Point mutations in a minibinder against a K Homology domain protein

The target was a K Homology domain-containing protein from a marine metagenome.

Target sequence: MVIGKVISFSALSWEIDINSYYSAILPASDIFGRDFTSSRDNLSLKLAKGDLIAARIVNTGSREPLITISGQDLGKIDSGELVKISPSKVPRLIGKQGSMIQAIEGATNSSITIGQNGLIILNNDNNSGLERATRAIKMIEINLYEPNLEEKIQNLLDDQN

Starting minibinder sequence: SEFRRFLEEVFGDPEAADRFLERYSFLGPLFEELVREGDEEKLDDFRIFLLILYVMGGQMPEEEQFEFIEDFFEYLGLDDLFEEYFR

Modelled complex:
């Protein structure tokens, strides 16, 4: 799963920022199916510029990846704060068997959706929990090469202030 | 090779598979281990990893790419295989 932000749209597709050099393409047929009648206004009613989506990469062209929101847990994202890290840091953020991300969610009472492309959605009704979760995620990005990073993250999360 | 055919399916483009192998052919042993295990969830995670590395790898310094690959092996629980291959 990757997270994307709608940049623009045409008669037949949306252009999606997926944190890469080339934008991704979301075909209109992915949402409307075989009954699609092209209209720029119709596309904007489903996904507008600035909207966030959970998507899957279907294939890669020479430049622009093709994505879909047809699937389990895919689609428009209606709430949460966007946090960005390098895609290379995502495996460390998740941790073995999800251990790191589960610790962050539990300690901050946050709901965290991780895009494999480094775009992350944080949901928390409490601003303090949101800030703590953001700091923990950013610590992983800054301190990737630290041999005791997991201990440092746990110490951060144990400090409820 | 079986790894090359797998890459062609993942990328949807034979030329993309060739370009990927020029730089990352050393990931072949990981593919073979994942196929041997028969764990479809790990194979799906590997497909996503390959797509991200292909689409975004050019944005990463070589050191960052190596750390991404190393951390992905650890995520799969295959850090012993990584150390054996890169010892």
């Amino acid at each position: 799963m990757v997270i994307g932000k709608v940049i623009s749209f045409s008669a037949l597709s949306w252009e999606i920022d997926i944190n890469s050099y080339y934008s991704a393409i979301l075909p209109a047929s992915d949402i409307f199916g075989r009954d699609f009648t092209s209209s720029r206004d119709n596309l904007s009613l489903k996904l507008a510029k600035g909207d966030l989506i959970a998507a899957r990469i279907v294939n890669t062209g020479s430049r622009e990846p093709l994505i879909t929101i047809s699937g389990q847990d895919l689609g428009k994202i209606d709430s949460g704060e966007l946090v960005k890290i390098s895609p290379s840091k995502v495996p460390r953020l998740i941790g073995k068997q999800g251990s790191m991300i589960q610790a962050i969610e539990g300690a901050t009472n946050s709901s965290i959706t991780i895009g494999q492309n480094g775009l992350i959605i944080l949901n928390n009704d409490n601003n303090s929990g949101l800030e703590r979760a953001t700091r923990a995620i950013k610590m992983i990005e800054i301190n990737l090469y630290e041999p005791n990073l997991e201990e440092k993250i746990q110490n951060l999360l144990d400090d409820q202030n | 090779s079986e790894f090359r055919r797998f890459l062609e399916e993942v990328f949807g483009d034979p030329e993309a598979a060739d370009r990927f192998l020029e730089r990352y052919s050393f990931l072949g042993p990981l593919f073979e281990e994942l196929v041997r295990e028969g764990d479809e969830e790990k194979l799906d995670d590997f497909r996503i990893f390959l797509l991200i590395l292909y689409v975004m790898g050019g944005q990463m310094p070589e050191e960052e790419q190596f750390e991404f690959i190393e951390d992905f092996f650890e995520y799969l629980g295959l850090d012993d295989l990584f150390e054996e291959y890169f010892r």

All structures and binding outcomes here were predicted by a computational model, and none was measured experimentally.

In round 1, the binder mutation F68->G made binding far less likely, by the model. F68, on binder helix 4, had rested against target S88 and P91, whereas the glycine variant could not be placed reliably on the target. Glycine removed the side chain and may also have loosened the helix.

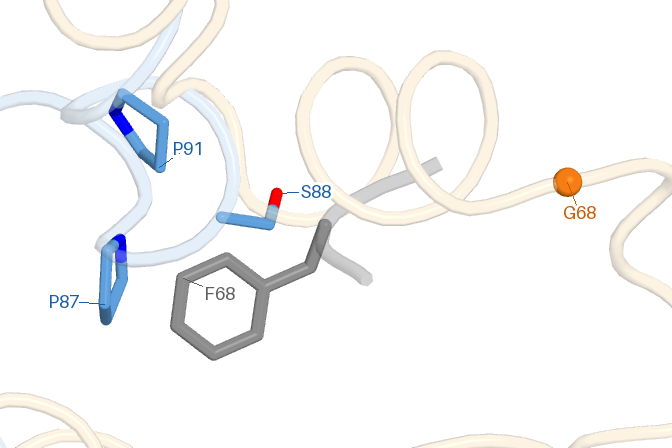
F68->G laid onto the earlier pose, with the old side chain in gray, the new residue in orange and target P87, S88 and P91 in blue. Dashes in these pictures mark polar contacts in a single prediction; the description keeps to bonds found in a majority of the models.

Round 2 tested F68->H, and predicted binding was again far less likely than for the starting design. No dependable pose replaced the packing on target S88 and P91. Histidine kept a flat ring, but was probably too small or too polar for this proline-containing patch.

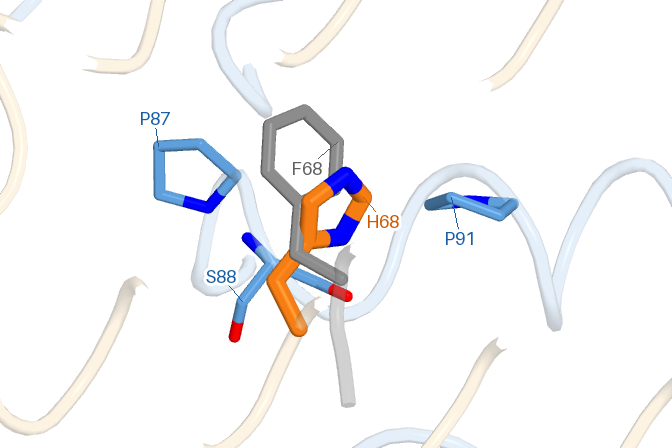
F68->H beside target P87, S88 and P91.

With I52->K in round 3, the modelled likelihood of binding fell sharply. I52, on binder helix 3, had lain against target Q116 and N117, while the lysine variant had an uncertain placement. A long, charged side chain may have been costly to bury there.

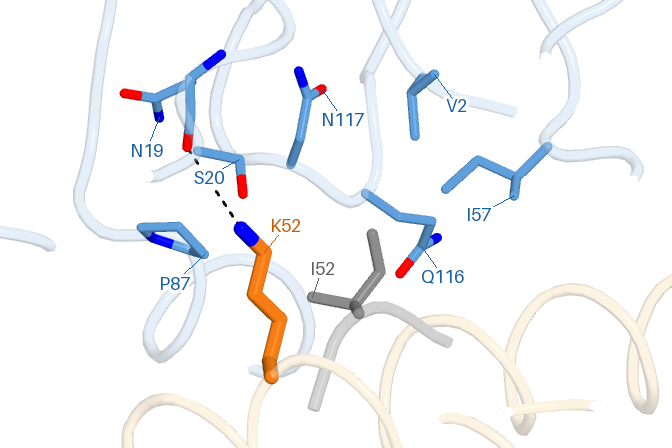
I52->K among target N19, S20, P87, Q116 and N117.

Round 4 reversed a charge with E64->K, giving a design the model found far less likely to bind. E64, on binder helix 4, had formed hydrogen bonds with target S86 and S88. Lysine could not accept such bonds from serine hydroxyls, which may explain why no reliable complex emerged.

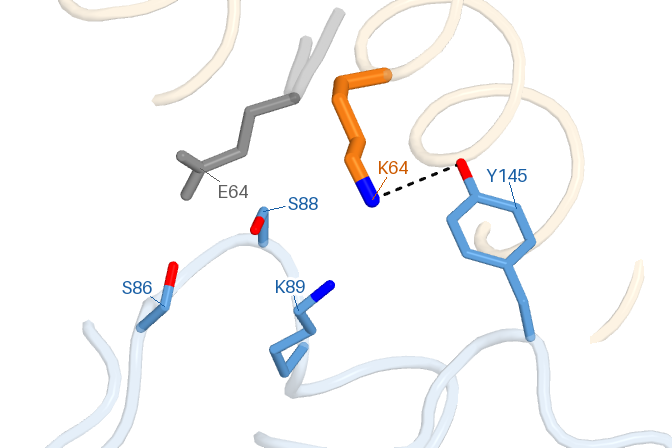
E64->K near target S86, S88, K89 and Y145.

In round 5, E64->D made predicted binding less likely and left the pose in doubt. Aspartate kept the charge but was one carbon shorter. Together with the larger loss for lysine, this suggested that target S86 and S88 were best served by a carboxylate with the reach of glutamate.

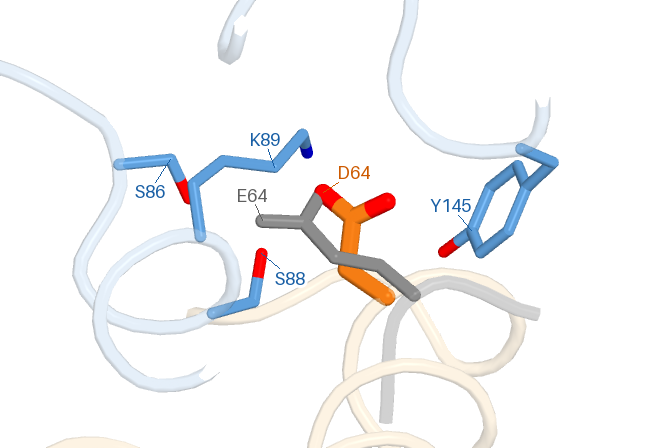
E64->D near target S86, S88, K89 and Y145.

Y75->S, in round 6, left the modelled likelihood of binding about the same. The tyrosine on binder helix 4 had leaned on target I94, while serine only grazed target P91, G95, K96 and Q97. The ring appeared dispensable, but the mutation brought no gain and was not kept.

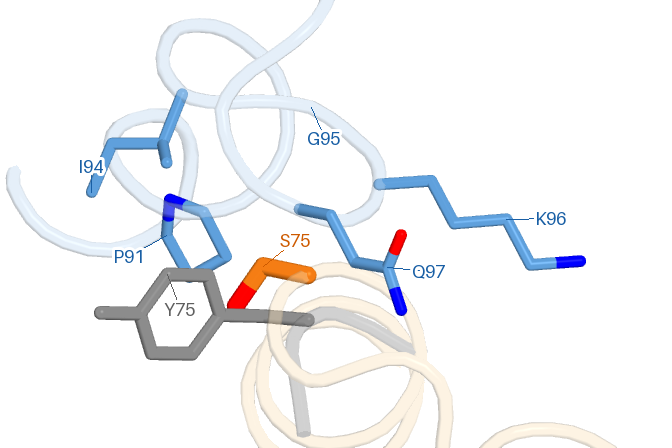
Y75->S with target P91, I94, G95, K96 and Q97.

Round 7 introduced F68->N, which the model judged far less likely to bind. The ring's contacts with target S88 and P91 gave way to an unresolved pose. A small polar amide presumably could not stand in for a broad hydrophobic surface.

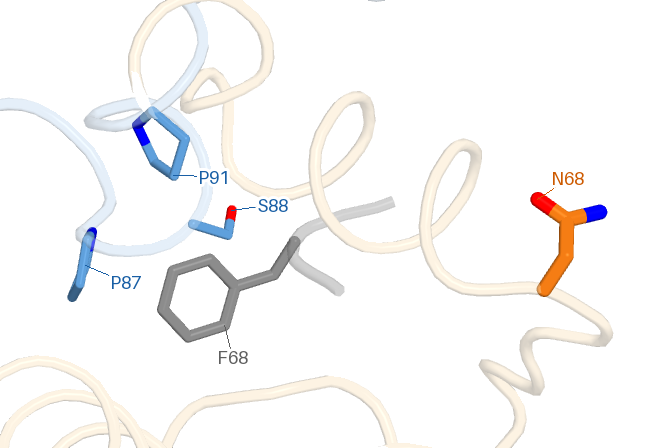
F68->N laid onto the earlier pose, beside target P87, S88 and P91.

In round 8, F68->A also made binding far less likely in the prediction, with no trustworthy placement against target S88 and P91. Because alanine is nonpolar and suits helices, the loss of the large phenyl ring was the simplest explanation for all four substitutions. The starting design remained the running best.

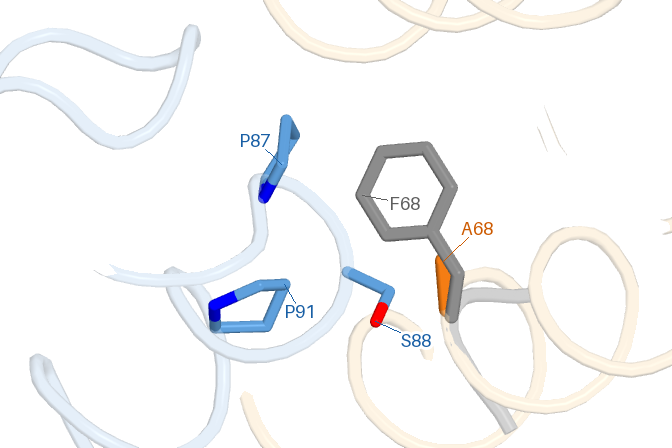
F68->A beside target P87, S88 and P91.

Round 9 tested E67->M, and the design became far more likely to bind, by the model. Both side chains reached from binder helix 4 to target L144 and Y145, but methionine probably suited these largely hydrophobic partners better than a carboxylate did. The pose also shifted. The backbone of binder V10 gained a hydrogen bond to target T60, and binder D45 and I48 met target Q116 and V2, respectively. Meanwhile, binder I52 left target Q116 and N117, and binder Y54 left target T60. The mutation was carried forward in the running best.

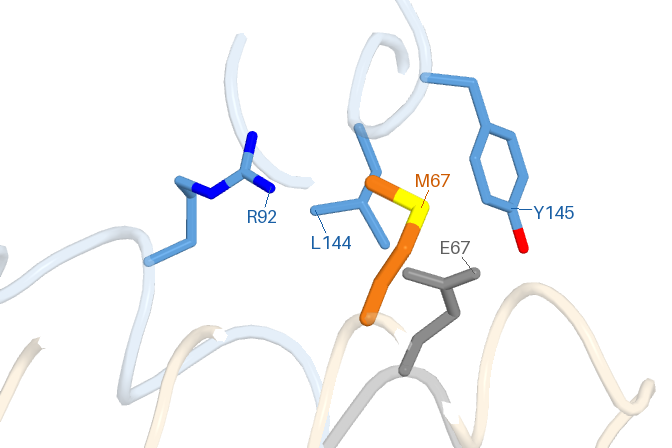
E67->M with target R92, L144 and Y145.

Adding E74->W in round 10 made predicted binding more likely still. Glutamate on binder helix 4 had touched target K96, whereas tryptophan spread across R92, G95 and K96. Its broad ring plausibly suited the exposed glycine backbone and the long arginine and lysine side chains. The pose moved again: binder F11 formed a backbone-to-backbone hydrogen bond with target T60, and binder I52 returned to target Q116 and N117, while the contacts recently gained by binder V10, D45 and I48 disappeared. The running best now held M67 and W74.

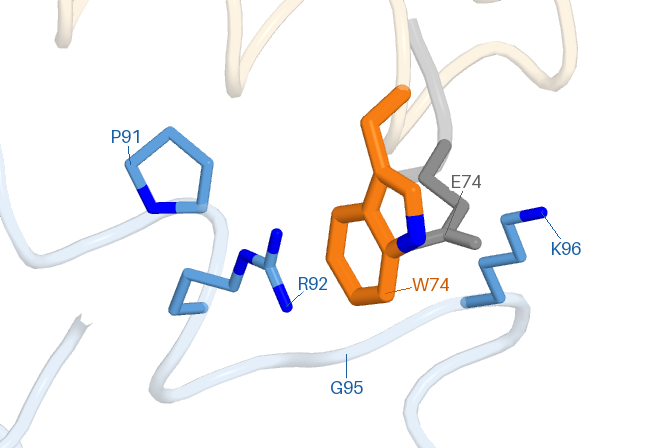
E74->W with target P91, R92, G95 and K96.

In round 11, F72->L left the design far less likely to bind than the running best, according to the model. F72, on binder helix 4, had only brushed target P91, and leucine made no consistent target contact, while binder F49 and Y75 settled against P91. These contacts did not explain so large a loss. F72 may instead have supported the binder's own fold.

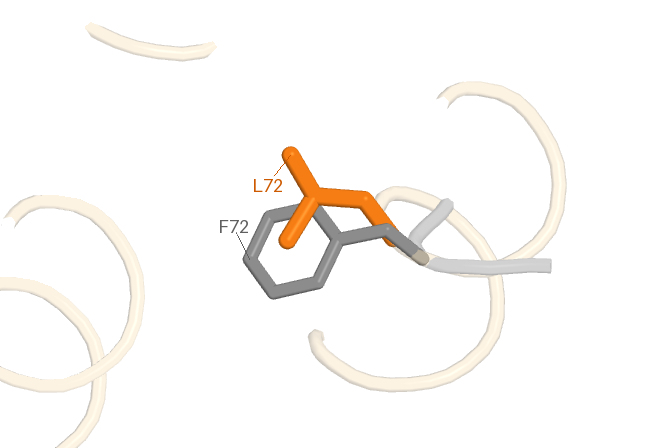
F72->L, with no target residue close enough to be drawn.

L51->E, in round 12, made no appreciable difference to predicted binding. Either side chain on binder helix 3 lay against target I57, so the carbon portion of glutamate may have sufficed. Elsewhere, binder I52 gained contact with target P87, and binder Y75 exchanged target G95 for P91. L51 was retained.

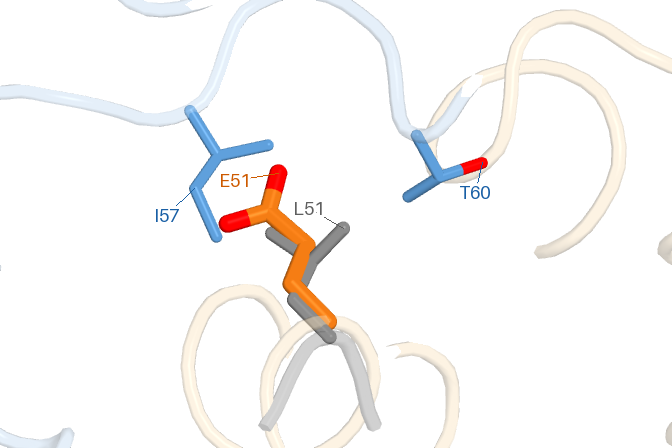
L51->E beside target I57 and T60.

Round 13 tested W74->R, and the computed likelihood of binding dropped steeply. Arginine kept contact with target K96 but lost R92 and G95, and its positive charge was probably unwelcome beside these basic side chains. As the pose shifted, binder F11 lost its hydrogen bond to target T60, and binder I52 left target Q116 and N117. New contacts from binder V10, D44 and D45 to target T60, R56 and Q116, respectively, evidently did not compensate.

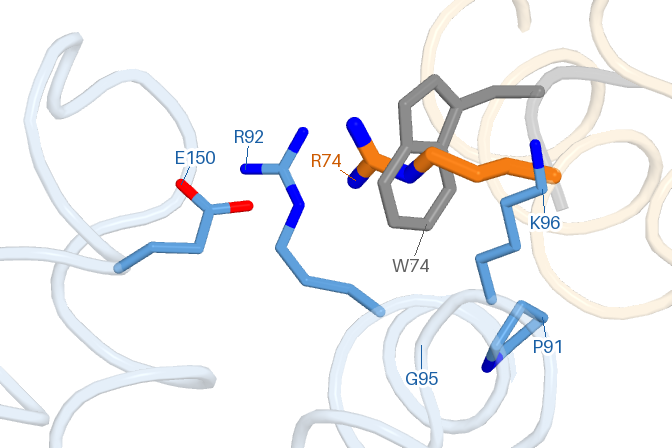
W74->R with target P91, R92, G95, K96 and E150.

After D71->I in round 14, the model found binding about as likely as before. Aspartate on binder helix 4 had formed a salt bridge with target R92. Isoleucine instead fitted against target P91, R92 and L144, and binder Y75 also reached P91. The added packing may have roughly offset the lost charge pair, and D71 stayed in the running best.

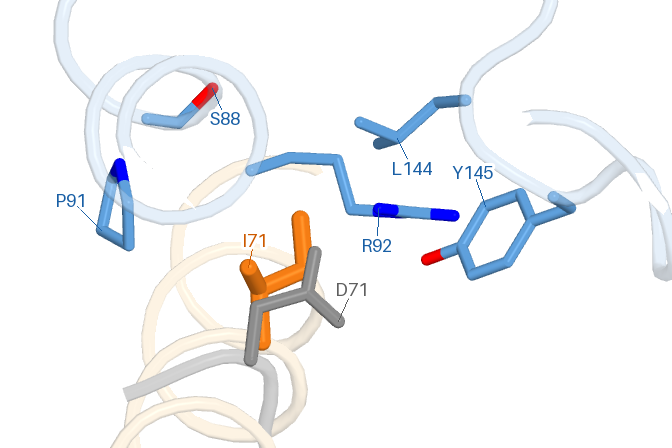
D71->I among target S88, P91, R92, L144 and Y145.

In round 15, I48->E made the design more likely to bind, by the model. Glutamate on binder helix 3 preserved the contact with target Q116 and added a hydrogen bond to the backbone of target M1. That polar link, unavailable to an isoleucine side chain, was a plausible source of the gain. Binder F68 also picked up target P87, while binder Y75 lost target G95. E48 joined the running best.

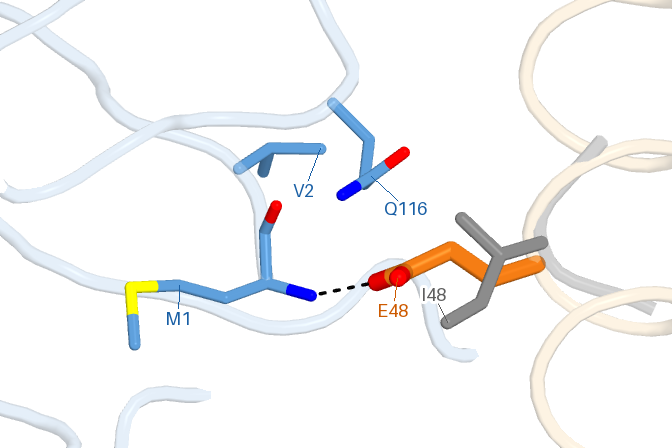
I48->E beside target M1, V2 and Q116.

Round 16 introduced W74->F, which made predicted binding far less likely. Phenylalanine touched target K96 but no longer covered R92 or G95. Binder D79 lost its salt bridge with target K96 and binder I52 lost target N117, although binder M67 gained target L144. Aromatic character alone seemed insufficient, since of the residues tried here only tryptophan spanned the whole patch.

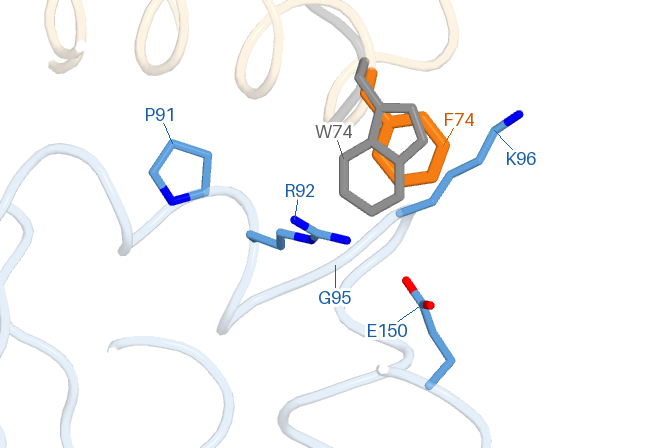
W74->F with target P91, R92, G95, K96 and E150.

The best design overall combined I48->E, E67->M and E74->W. By the model, it was far more likely to bind than the starting design, and its interface was predicted with confidence.

Final minibinder sequence: SEFRRFLEEVFGDPEAADRFLERYSFLGPLFEELVREGDEEKLDDFREFLLILYVMGGQMPEEEQFMFIEDFFWYLGLDDLFEEYFR

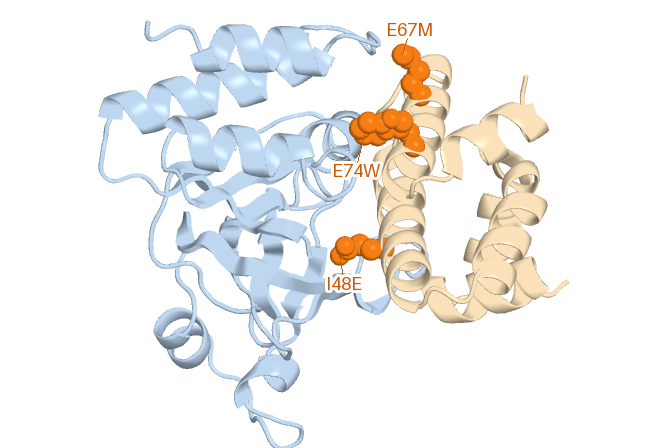
The whole final complex, with the target in pale blue, the binder in pale orange and the mutated side chains E48, M67 and W74 as orange spheres.

The predictions favored a binder that engaged this target mainly through helices 3 and 4. On binder helix 4, they favored glutamate at 64 for hydrogen bonds to target S86 and S88, hydrophobic methionine at 67 against target Y145, phenylalanine at 68 against target P87, S88 and P91, and tryptophan at 74 across target R92, G95 and K96. On helix 3, they favored glutamate at 48 toward the backbone of target M1 and isoleucine at 52 against target Q116 and N117. Binder F11, Y54, V55, M56, Q59, M60 and D79 also contacted the target, but their preferences went untested.

Binder positions 51, 71 and 75 each tolerated the one substitution tried. The predictions disfavored smaller or more polar residues at 68, lysine at 52 or 64, a shorter acid at 64, and arginine or phenylalanine in place of W74. They also argued against leucine in place of F72, even though that residue hardly met the target.